Design review of a minibinder against a stress-response A/B barrel protein

The target was a stress-response A/B barrel domain-containing protein from Rubrobacteraceae.

Target sequence: MKVGFQRREIHMVDHLVFFAVREDASPEEVRDLLDSIRNLKDEVPGTVDLSVGEDFSGRSGDYTHALFARFEDAAGLQTYMEHPAHLTVVGKLEATTSGRIVADYEF

Starting minibinder, 72 residues: QEKRFKTIDEAFEANKDEAREVARRNGLYGPYYAAAYVFFLYLASQGKSSDEFQDFLEENPELLEEVARKLQ

A model of the two together, with the target as the first chain:
């Protein structure tokens, strides 16, 4: 049995977001937001995977949509958070949503 | 009706209470998000597109940091 010979010093990071689209947001604004989010996977270095979709469970409370993103490490998450493409998405989110809740975790 | 802002400074001064709320609710990255939102309001007041907004962010990283510092 090998015990603690190698420590992993780099952890992958998941970024989870639930957001509530406003009632007055048009279908076109929502589609534009979702498309911009989906494009982040290819625009931001270190993004392993990314998806977003409308909740169909009926269990997300007031939140209408969920976003999942996975990064190679904490530096990848930082690059994402500060990237102009993501800041564009943030602007769209602030304009079209009434709230969101975020969780980030290492694994 | 949205007001047209002539400069980033005008947009910041007119919207800084909302921007500080954006900063507070967005944790570690809040000041960056709030600064980006001020730029969003400024450029939206000029009729600019989201592509033009992203270009503006890419062209003005020092201004973004400057505004973000005011929101810490």
């Amino acid at each position: 049995m090998k015990v603690g010979f190698q420590r992993r010093e780099i952890h992958m990071v998941d970024h989870l977001v639930f957001f509530a689209v406003r009632e007055d947001a048009s279908p076109e604004e929502v589609r534009d937001l979702l498309d911009s989010i989906r494009n982040l996977k290819d625009e931001v270095p270190g993004t392993v995977d990314l998806s977003v979709g409308e909740d169909f469970s009926g269990r997300s409370g007031d939140y209408t949509h969920a976003l999942f993103a996975r990064f190679e490490d904490a530096a990848g998450l930082q690059t994402y958070m500060e990237h102009p493409a993501h800041l564009t998405v943030v602007g769209k989110l602030e304009a079209t949503t009434s709230g969101r809740i975020v969780a980030d975790y290492e694994f | 009706q949205e007001k047209r802002f002539k400069t980033i400074d005008e947009a910041f001064e007119a919207n800084k209470d909302e921007a500080r709320e954006v900063a507070r609710r967005n944790g570690l990255y809040g000041p960056y998000y709030a600064a980006a939102y001020v730029f969003f309001l400024y450029l939206a007041s000029q009729g600019k597109s989201s592509d033009e907004f992203q270009d503006f962010l890419e062209e003005n990283p020092e201004l973004l940091e400057e505004v973000a510092r005011k929101l810490q």

All structures and binding outcomes described here were predicted by computation, and none was measured.

The first design combined F40Y and L57I, and its predicted affinity was higher than that of the start. On the binder's second helix, Tyr40 kept the phenylalanine's contacts with target Gly91 and Ala95 and also reached Lys92. On the third helix, Ile57 still lay against target Pro84 and Leu87 and added Thr88. Elsewhere, binder Ser50 gained a hydrogen bond to target Asp32. Fuller coverage of the target helix may explain the gain, and the pair was carried forward as the incumbent.

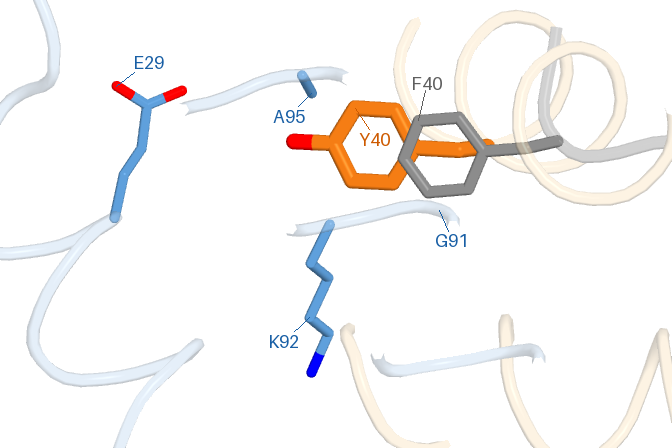
F40Y, with the old side chain in gray, the new one in orange, and target Glu29, Gly91, Lys92 and Ala95 in blue. Dashes in these pictures mark polar contacts in a single prediction; some don't hold up in repeat predictions, and the text doesn't count them.

The single change I57V was predicted to match the incumbent. Valine, one carbon smaller, kept target Pro84 but lost Leu87 and Thr88, and binder Phe53 came away from target Gly91. That packing appeared dispensable here, though Ile57 was retained.

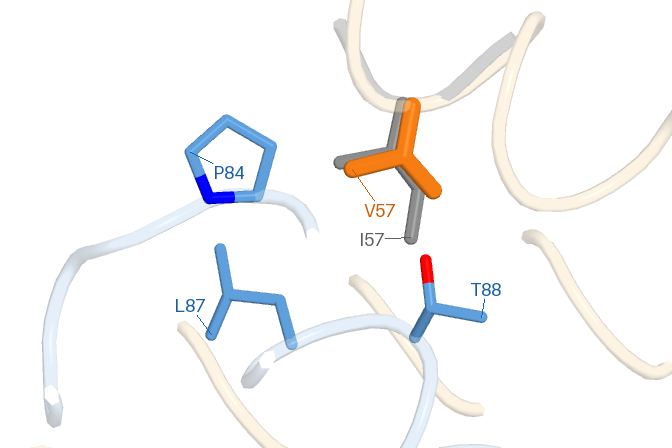
I57V beside target Pro84, Leu87 and Thr88.

Y37H with F53T would, on the next prediction, make binding much weaker. Binder Tyr37, on the second helix, had covered target Glu94 and Ala95, while Phe53, on the third, had met target Thr88, Gly91 and Lys92. The variant could not be placed reliably on the target. Trading two large rings for smaller, more polar groups probably removed too much packing, and neither change was kept.

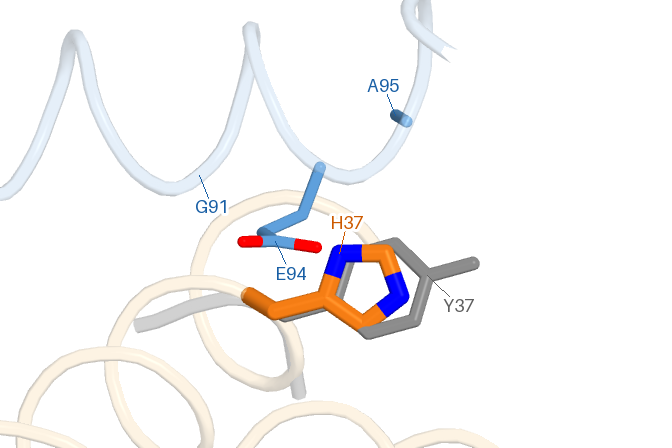
Y37H beside target Gly91, Glu94 and Ala95.

Predicted binding after R25K and Q54E was on par with that of the incumbent. On the binder's first helix, Arg25 had formed a salt bridge with target Glu94, whereas lysine found no lasting partner. Binder Gln54 had hydrogen-bonded to target Glu43, and glutamate instead put like charges together and lost touch with target Thr88. The contacts did not explain why this cost so little. The incumbent stayed.

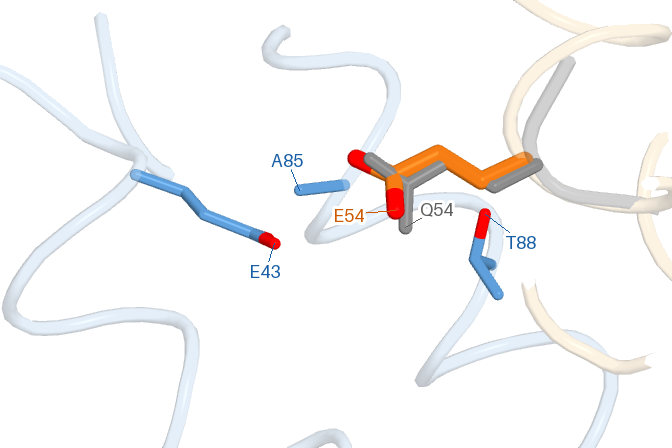
Q54E with target Glu43, Ala85 and Thr88.

The variant carrying V22I and S50D was predicted to lose affinity. Binder Ile22, on the first helix, rested against target Glu94 as valine had. On the third helix, Ser50 had hydrogen-bonded to target Asp32 and Lys92; aspartate made a salt bridge with Lys92 but sat near the negative Asp32. Binder Gln54 also lost its hydrogen bond to target Glu43. In this setting, those costs may have outweighed the new bridge, and the design was set aside.

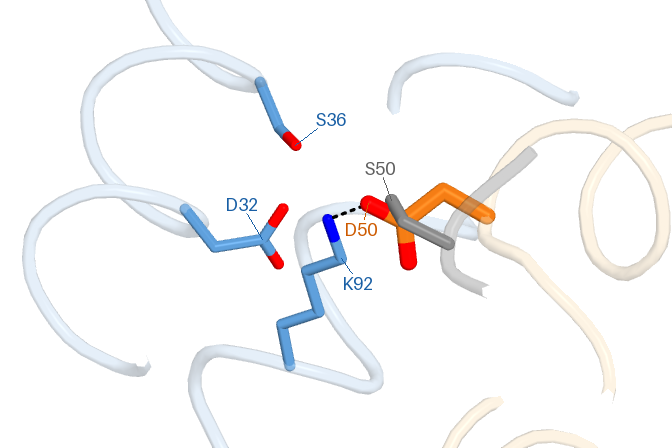
S50D among target Asp32, Ser36 and Lys92.

With Y29G and S50A, computed affinity was far lower than the incumbent's. Binder Tyr29, on the second helix, had leaned on target Met81, and glycine offered no side chain in its place. Alanine lacked the hydroxyl that had linked binder Ser50 to target Asp32 and Lys92. No dependable bound arrangement emerged, and either loss could have been responsible.

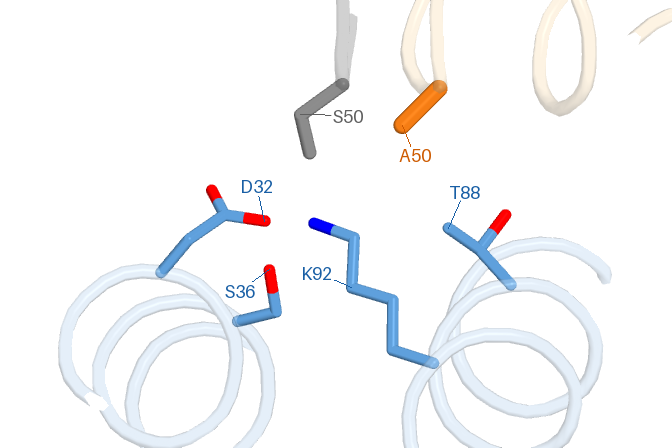
S50A with target Asp32, Ser36, Thr88 and Lys92.

The set V22H, Y33H, Y40I and E58F was predicted to underperform the incumbent by a wide margin. Binder Val22 had touched target Glu94, and Glu58, on the third helix, target Pro84. On the second helix, binder Tyr33 had covered target His86, Leu87 and Val90, and Tyr40 the target's Gly91, Lys92 and Ala95. With so much altered and the variant's placement uncertain, no one change could be blamed.

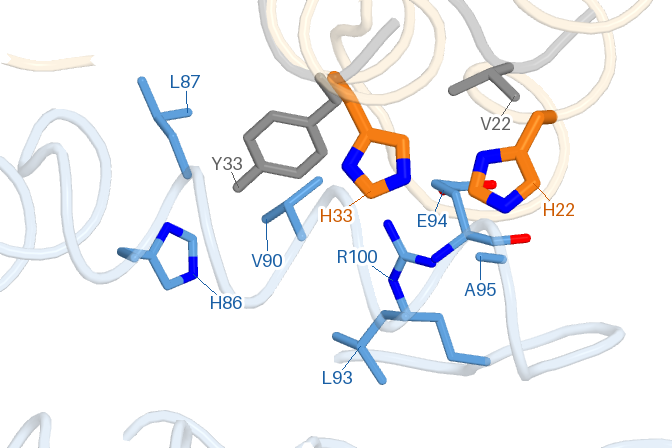
Y33H and V22H, with the variant laid onto the earlier design's pose, near target His86, Leu87, Val90, Leu93, Glu94, Ala95 and Arg100.

As modelled, R25E, Y29N, Y40F and S50A together would make binding far weaker. No convincing complex was found, leaving only the old contacts as clues. The changes reversed the charge that had paired with target Glu94, removed the ring from target Met81, and stripped the hydroxyls from binder positions 40 and 50 near target Lys92. These losses plausibly added up.

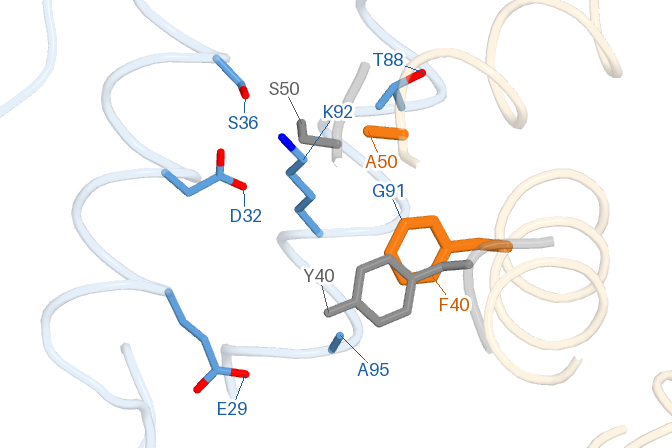
Y40F and S50A with target Glu29, Asp32, Ser36, Thr88, Gly91, Lys92 and Ala95.

Expected binding after Y40F, Q54R, I57L and E58R was worse than that of the incumbent. Binder Phe40 and Arg58 kept their predecessors' packing partners. Binder Arg54 formed a salt bridge with target Glu43 but left Ala85 and Thr88, and binder Leu57 lost target Pro84. The design undid both changes adopted earlier, which may account for the decline, and the new charge pair did not rescue it.

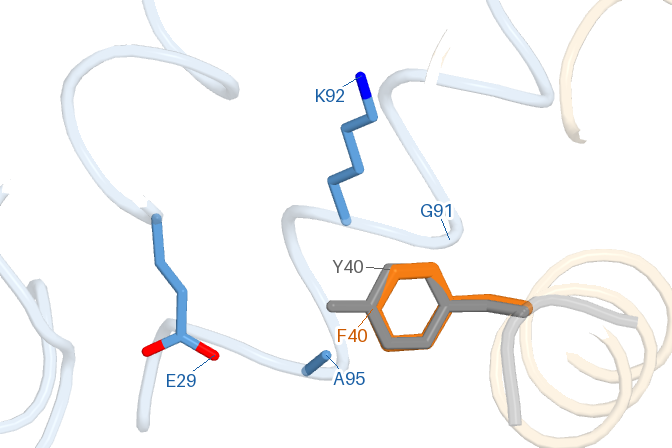
Y40F facing target Glu29, Gly91, Lys92 and Ala95.

The A36L and Y37S variant suffered a large loss of predicted affinity. Binder Ala36, on the second helix, had fitted against target Leu87, where leucine may have been too bulky. Serine could hardly replace the ring of binder Tyr37 over target Glu94 and Ala95. Both explanations remained tentative, because the variant had no well-defined position on the target.

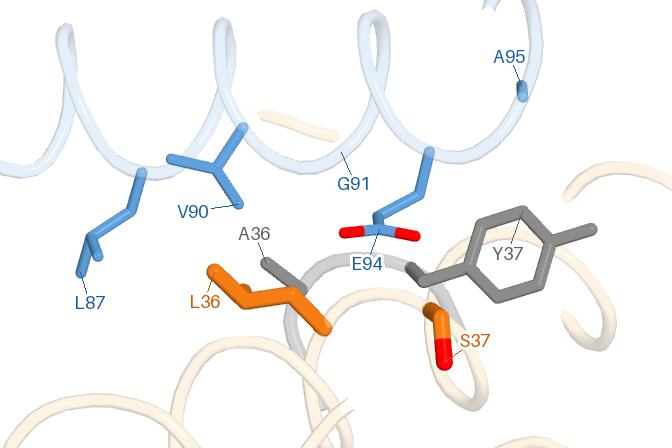
A36L and Y37S near target Leu87, Val90, Gly91, Glu94 and Ala95.

For V22I, Y32R, Q54T and L64F, modelled affinity was higher than the incumbent's. Binder Thr54 gave up the glutamine's bond to target Glu43, but lay against Pro84 and Ala85 and hydrogen-bonded to Thr88, including through the backbone. On the fourth helix, Phe64 settled onto target Leu87, which leucine had only grazed. Binder Ile22 stayed on target Glu94, and Arg32, replacing a second-helix tyrosine without a stable contact, brushed target Glu82 and Leu87. Binder Tyr33, Phe53 and Ile57 each lost some packing. Thr54 and Phe64 looked the likeliest contributors, but neither was tested alone, and all four changes went forward.

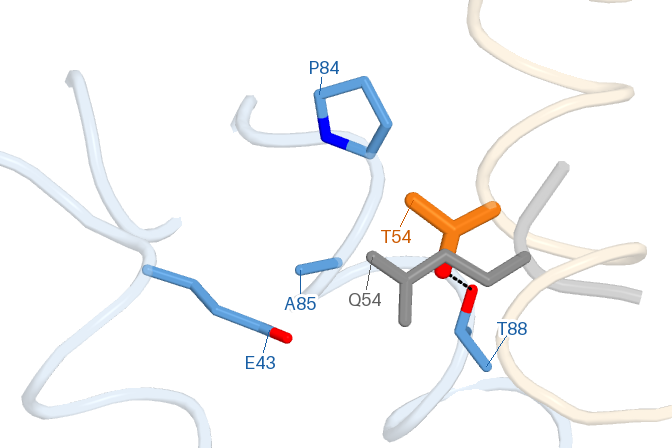
Q54T with target Glu43, Pro84, Ala85 and Thr88.

R32W paired with Y37L fell far short of the incumbent in predicted binding. Binder Trp32 made fuller contact with target Glu82 and Leu87 than arginine had, and binder Leu37 still met target Glu94 and Ala95, so the contacts offered no clear cause. Together with the histidine and serine designs, the result suggested that binder position 37 needed tyrosine's broad, flat side chain.

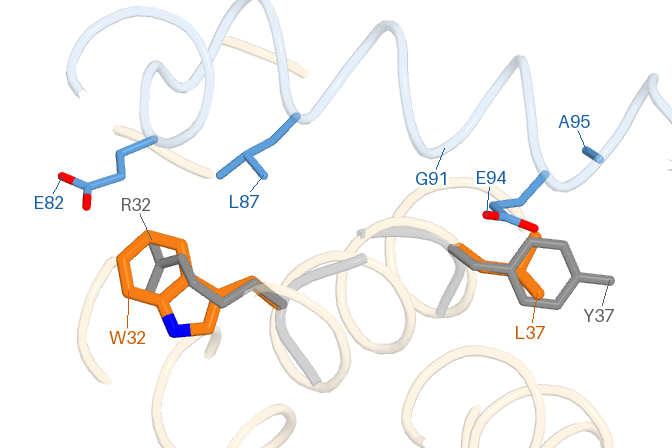
Y37L and R32W with target Glu82, Leu87, Gly91, Glu94 and Ala95.

On the next prediction, Y33D alone would make binding much stronger. The binder's tyrosine had rested on target His86 and Val90. Aspartate kept Val90 and formed a salt bridge with Arg100 on a target strand, while binder Asn26 lost its hydrogen bond to that arginine. Pairing with the arginine's positive charge apparently outweighed both the lost ring and the nearby like charge of target Glu94. Asp33 joined the incumbent.

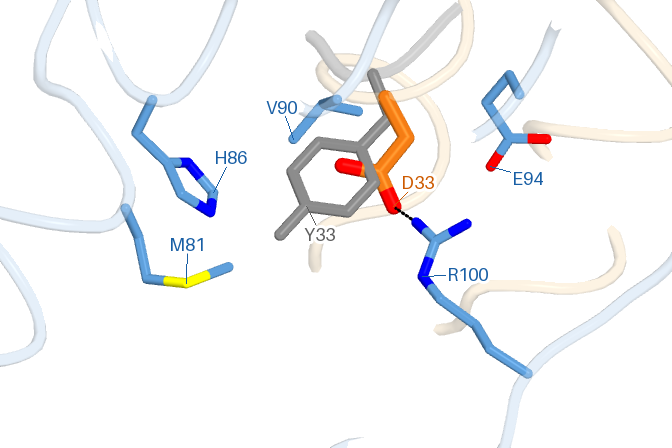
Y33D among target Met81, His86, Val90, Glu94 and Arg100.

Computed binding after E2M and S50D was better than that of the incumbent. Binder position 2, in a loop, had no lasting target contact before or after. Ser50 had by now been hydrogen-bonding only to target Lys92; aspartate made that a salt bridge, hydrogen-bonded to target Ser36 and touched Thr88, although binder Ala36 left target Leu87. Unlike in the earlier S50D design, no close approach to target Asp32 appeared, which may explain the different outcome. Both changes were kept.

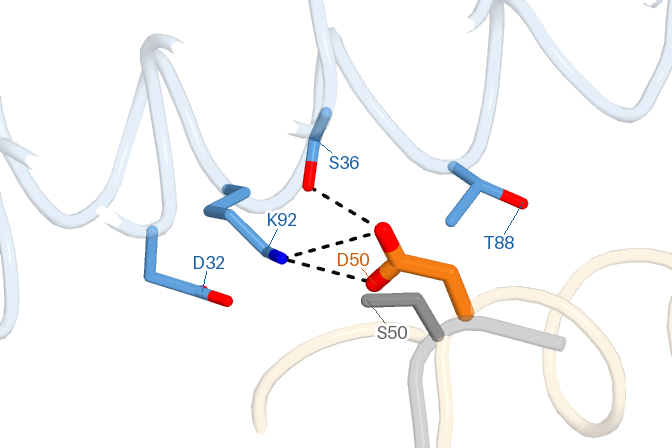
S50D with target Asp32, Ser36, Thr88 and Lys92.

The D51K and F53I variant was predicted to gain affinity. Binder Asp51, on the third helix, had been close to the negative target Glu43, and lysine removed that mismatch without forming a stable contact. Binder Ile53 met target Thr88 as phenylalanine had, and binder Ala36 returned to target Leu87. Less repulsion, a closer fit or both may have helped, and the pair was adopted.

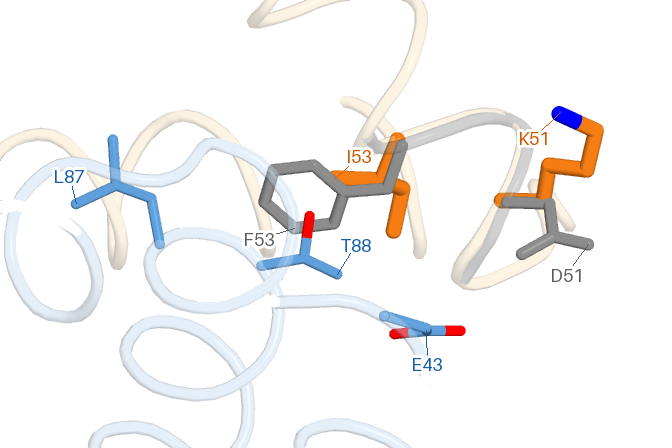
F53I and D51K near target Glu43, Leu87 and Thr88.

With I53T and I57L, expected affinity was similar to the incumbent's. Binder Thr53, branched like isoleucine, stayed on target Thr88. Binder Leu57 kept target Leu87 but lost Pro84, and binder Ala36 slipped off target Leu87. The incumbent stayed, but the tolerance of threonine here hinted that Y37H had been the costlier partner of F53T.

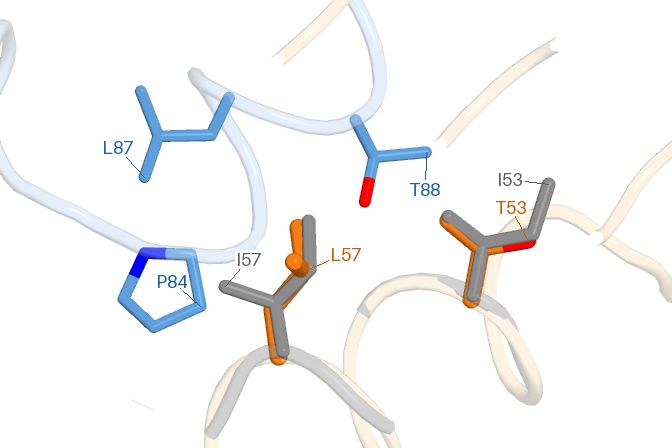
I57L and I53T beside target Pro84, Leu87 and Thr88.

Y40F combined with D50L was predicted to underperform the incumbent. Binder Phe40 preserved the packing against target Gly91, Lys92 and Ala95. Binder Leu50 touched target Thr88 and Lys92 but could make neither the salt bridge to that lysine nor the hydrogen bond to Ser36. Those polar losses were a plausible cause, though the missing tyrosine hydroxyl may also have mattered.

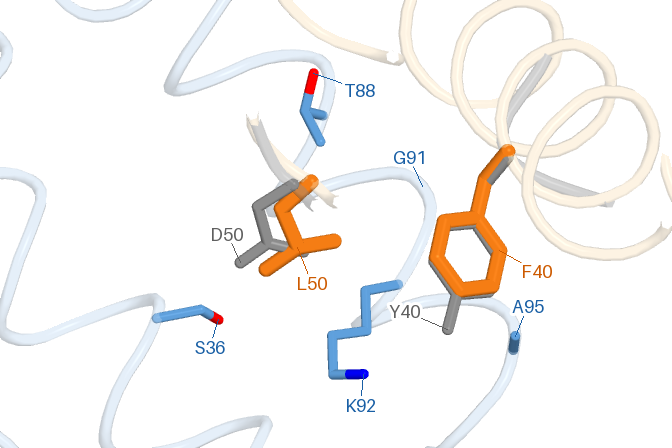
Y40F and D50L with target Ser36, Thr88, Gly91, Lys92 and Ala95.

Y29W and Y40L would, by prediction, weaken binding greatly. Binder Trp29 kept target Met81 and added Glu82, while binder Leu40 held target Gly91 and Lys92 but no longer reached Ala95. Binder Asp50 also came near the like charge of target Asp32. Poorer coverage and renewed repulsion could explain the drop, but the two changes could not be separated.

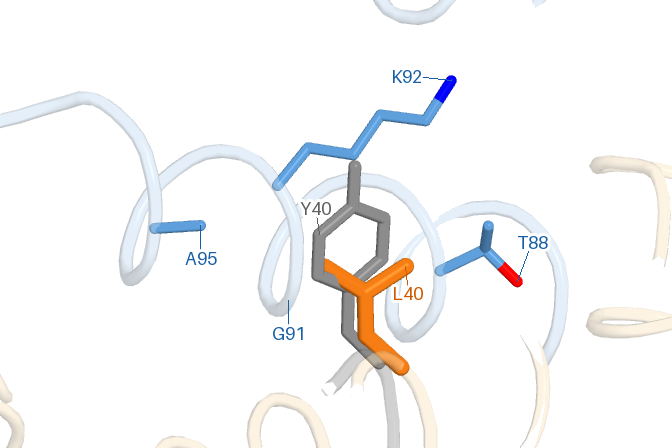
Y40L facing target Thr88, Gly91, Lys92 and Ala95.

The best design overall was the incumbent reached with D51K and F53I. It differed from the start by E2M, V22I, Y32R, Y33D, F40Y, S50D, D51K, F53I, Q54T, L57I and L64F, and was predicted to bind far better, with a confidently modelled interface.

Final sequence: QMKRFKTIDEAFEANKDEAREIARRNGLYGPRDAAAYVFYLYLASQGKSDKEITDFIEENPELFEEVARKLQ

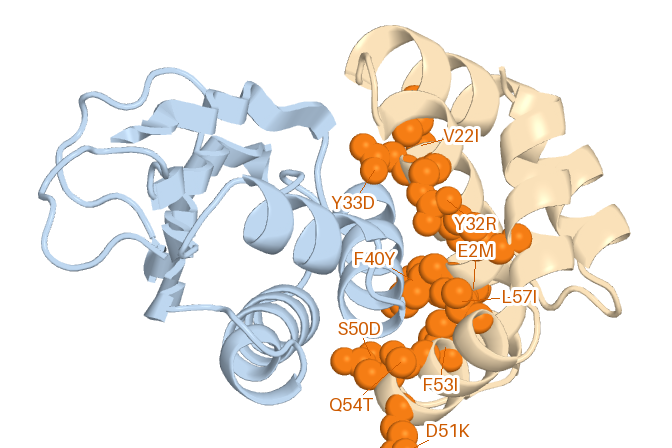
The whole final complex, with the target in pale blue, the binder in pale orange and the side chains that differ from the start as orange spheres.

The predictions favored a binder that covered the target's helical surface from Met81 to Ala95 and paired with the charges around it. The clearest evidence was for aspartate at binder position 33, opposite target Arg100, a large gain from a single change. Designs with several changes also supported binder Asp50 between target Lys92 and Ser36, binder Thr54 bonded to target Thr88, and binder Phe64 on target Leu87.

They also favored tyrosines at binder positions 29, 37 and 40, lying respectively on target Met81, on Glu94 and Ala95, and across Gly91, Lys92 and Ala95, along with a small residue at binder position 36. Every design that replaced one of these fared worse, though always alongside other changes. Binder positions 53 and 57 accepted several medium-sized or small branched side chains, and position 25 tolerated lysine for arginine. The predictions argued against giving up the tyrosines, putting a nonpolar residue at binder position 50, or bringing an acid close to target Asp32, while the evidence against an acid near target Glu43 was mixed.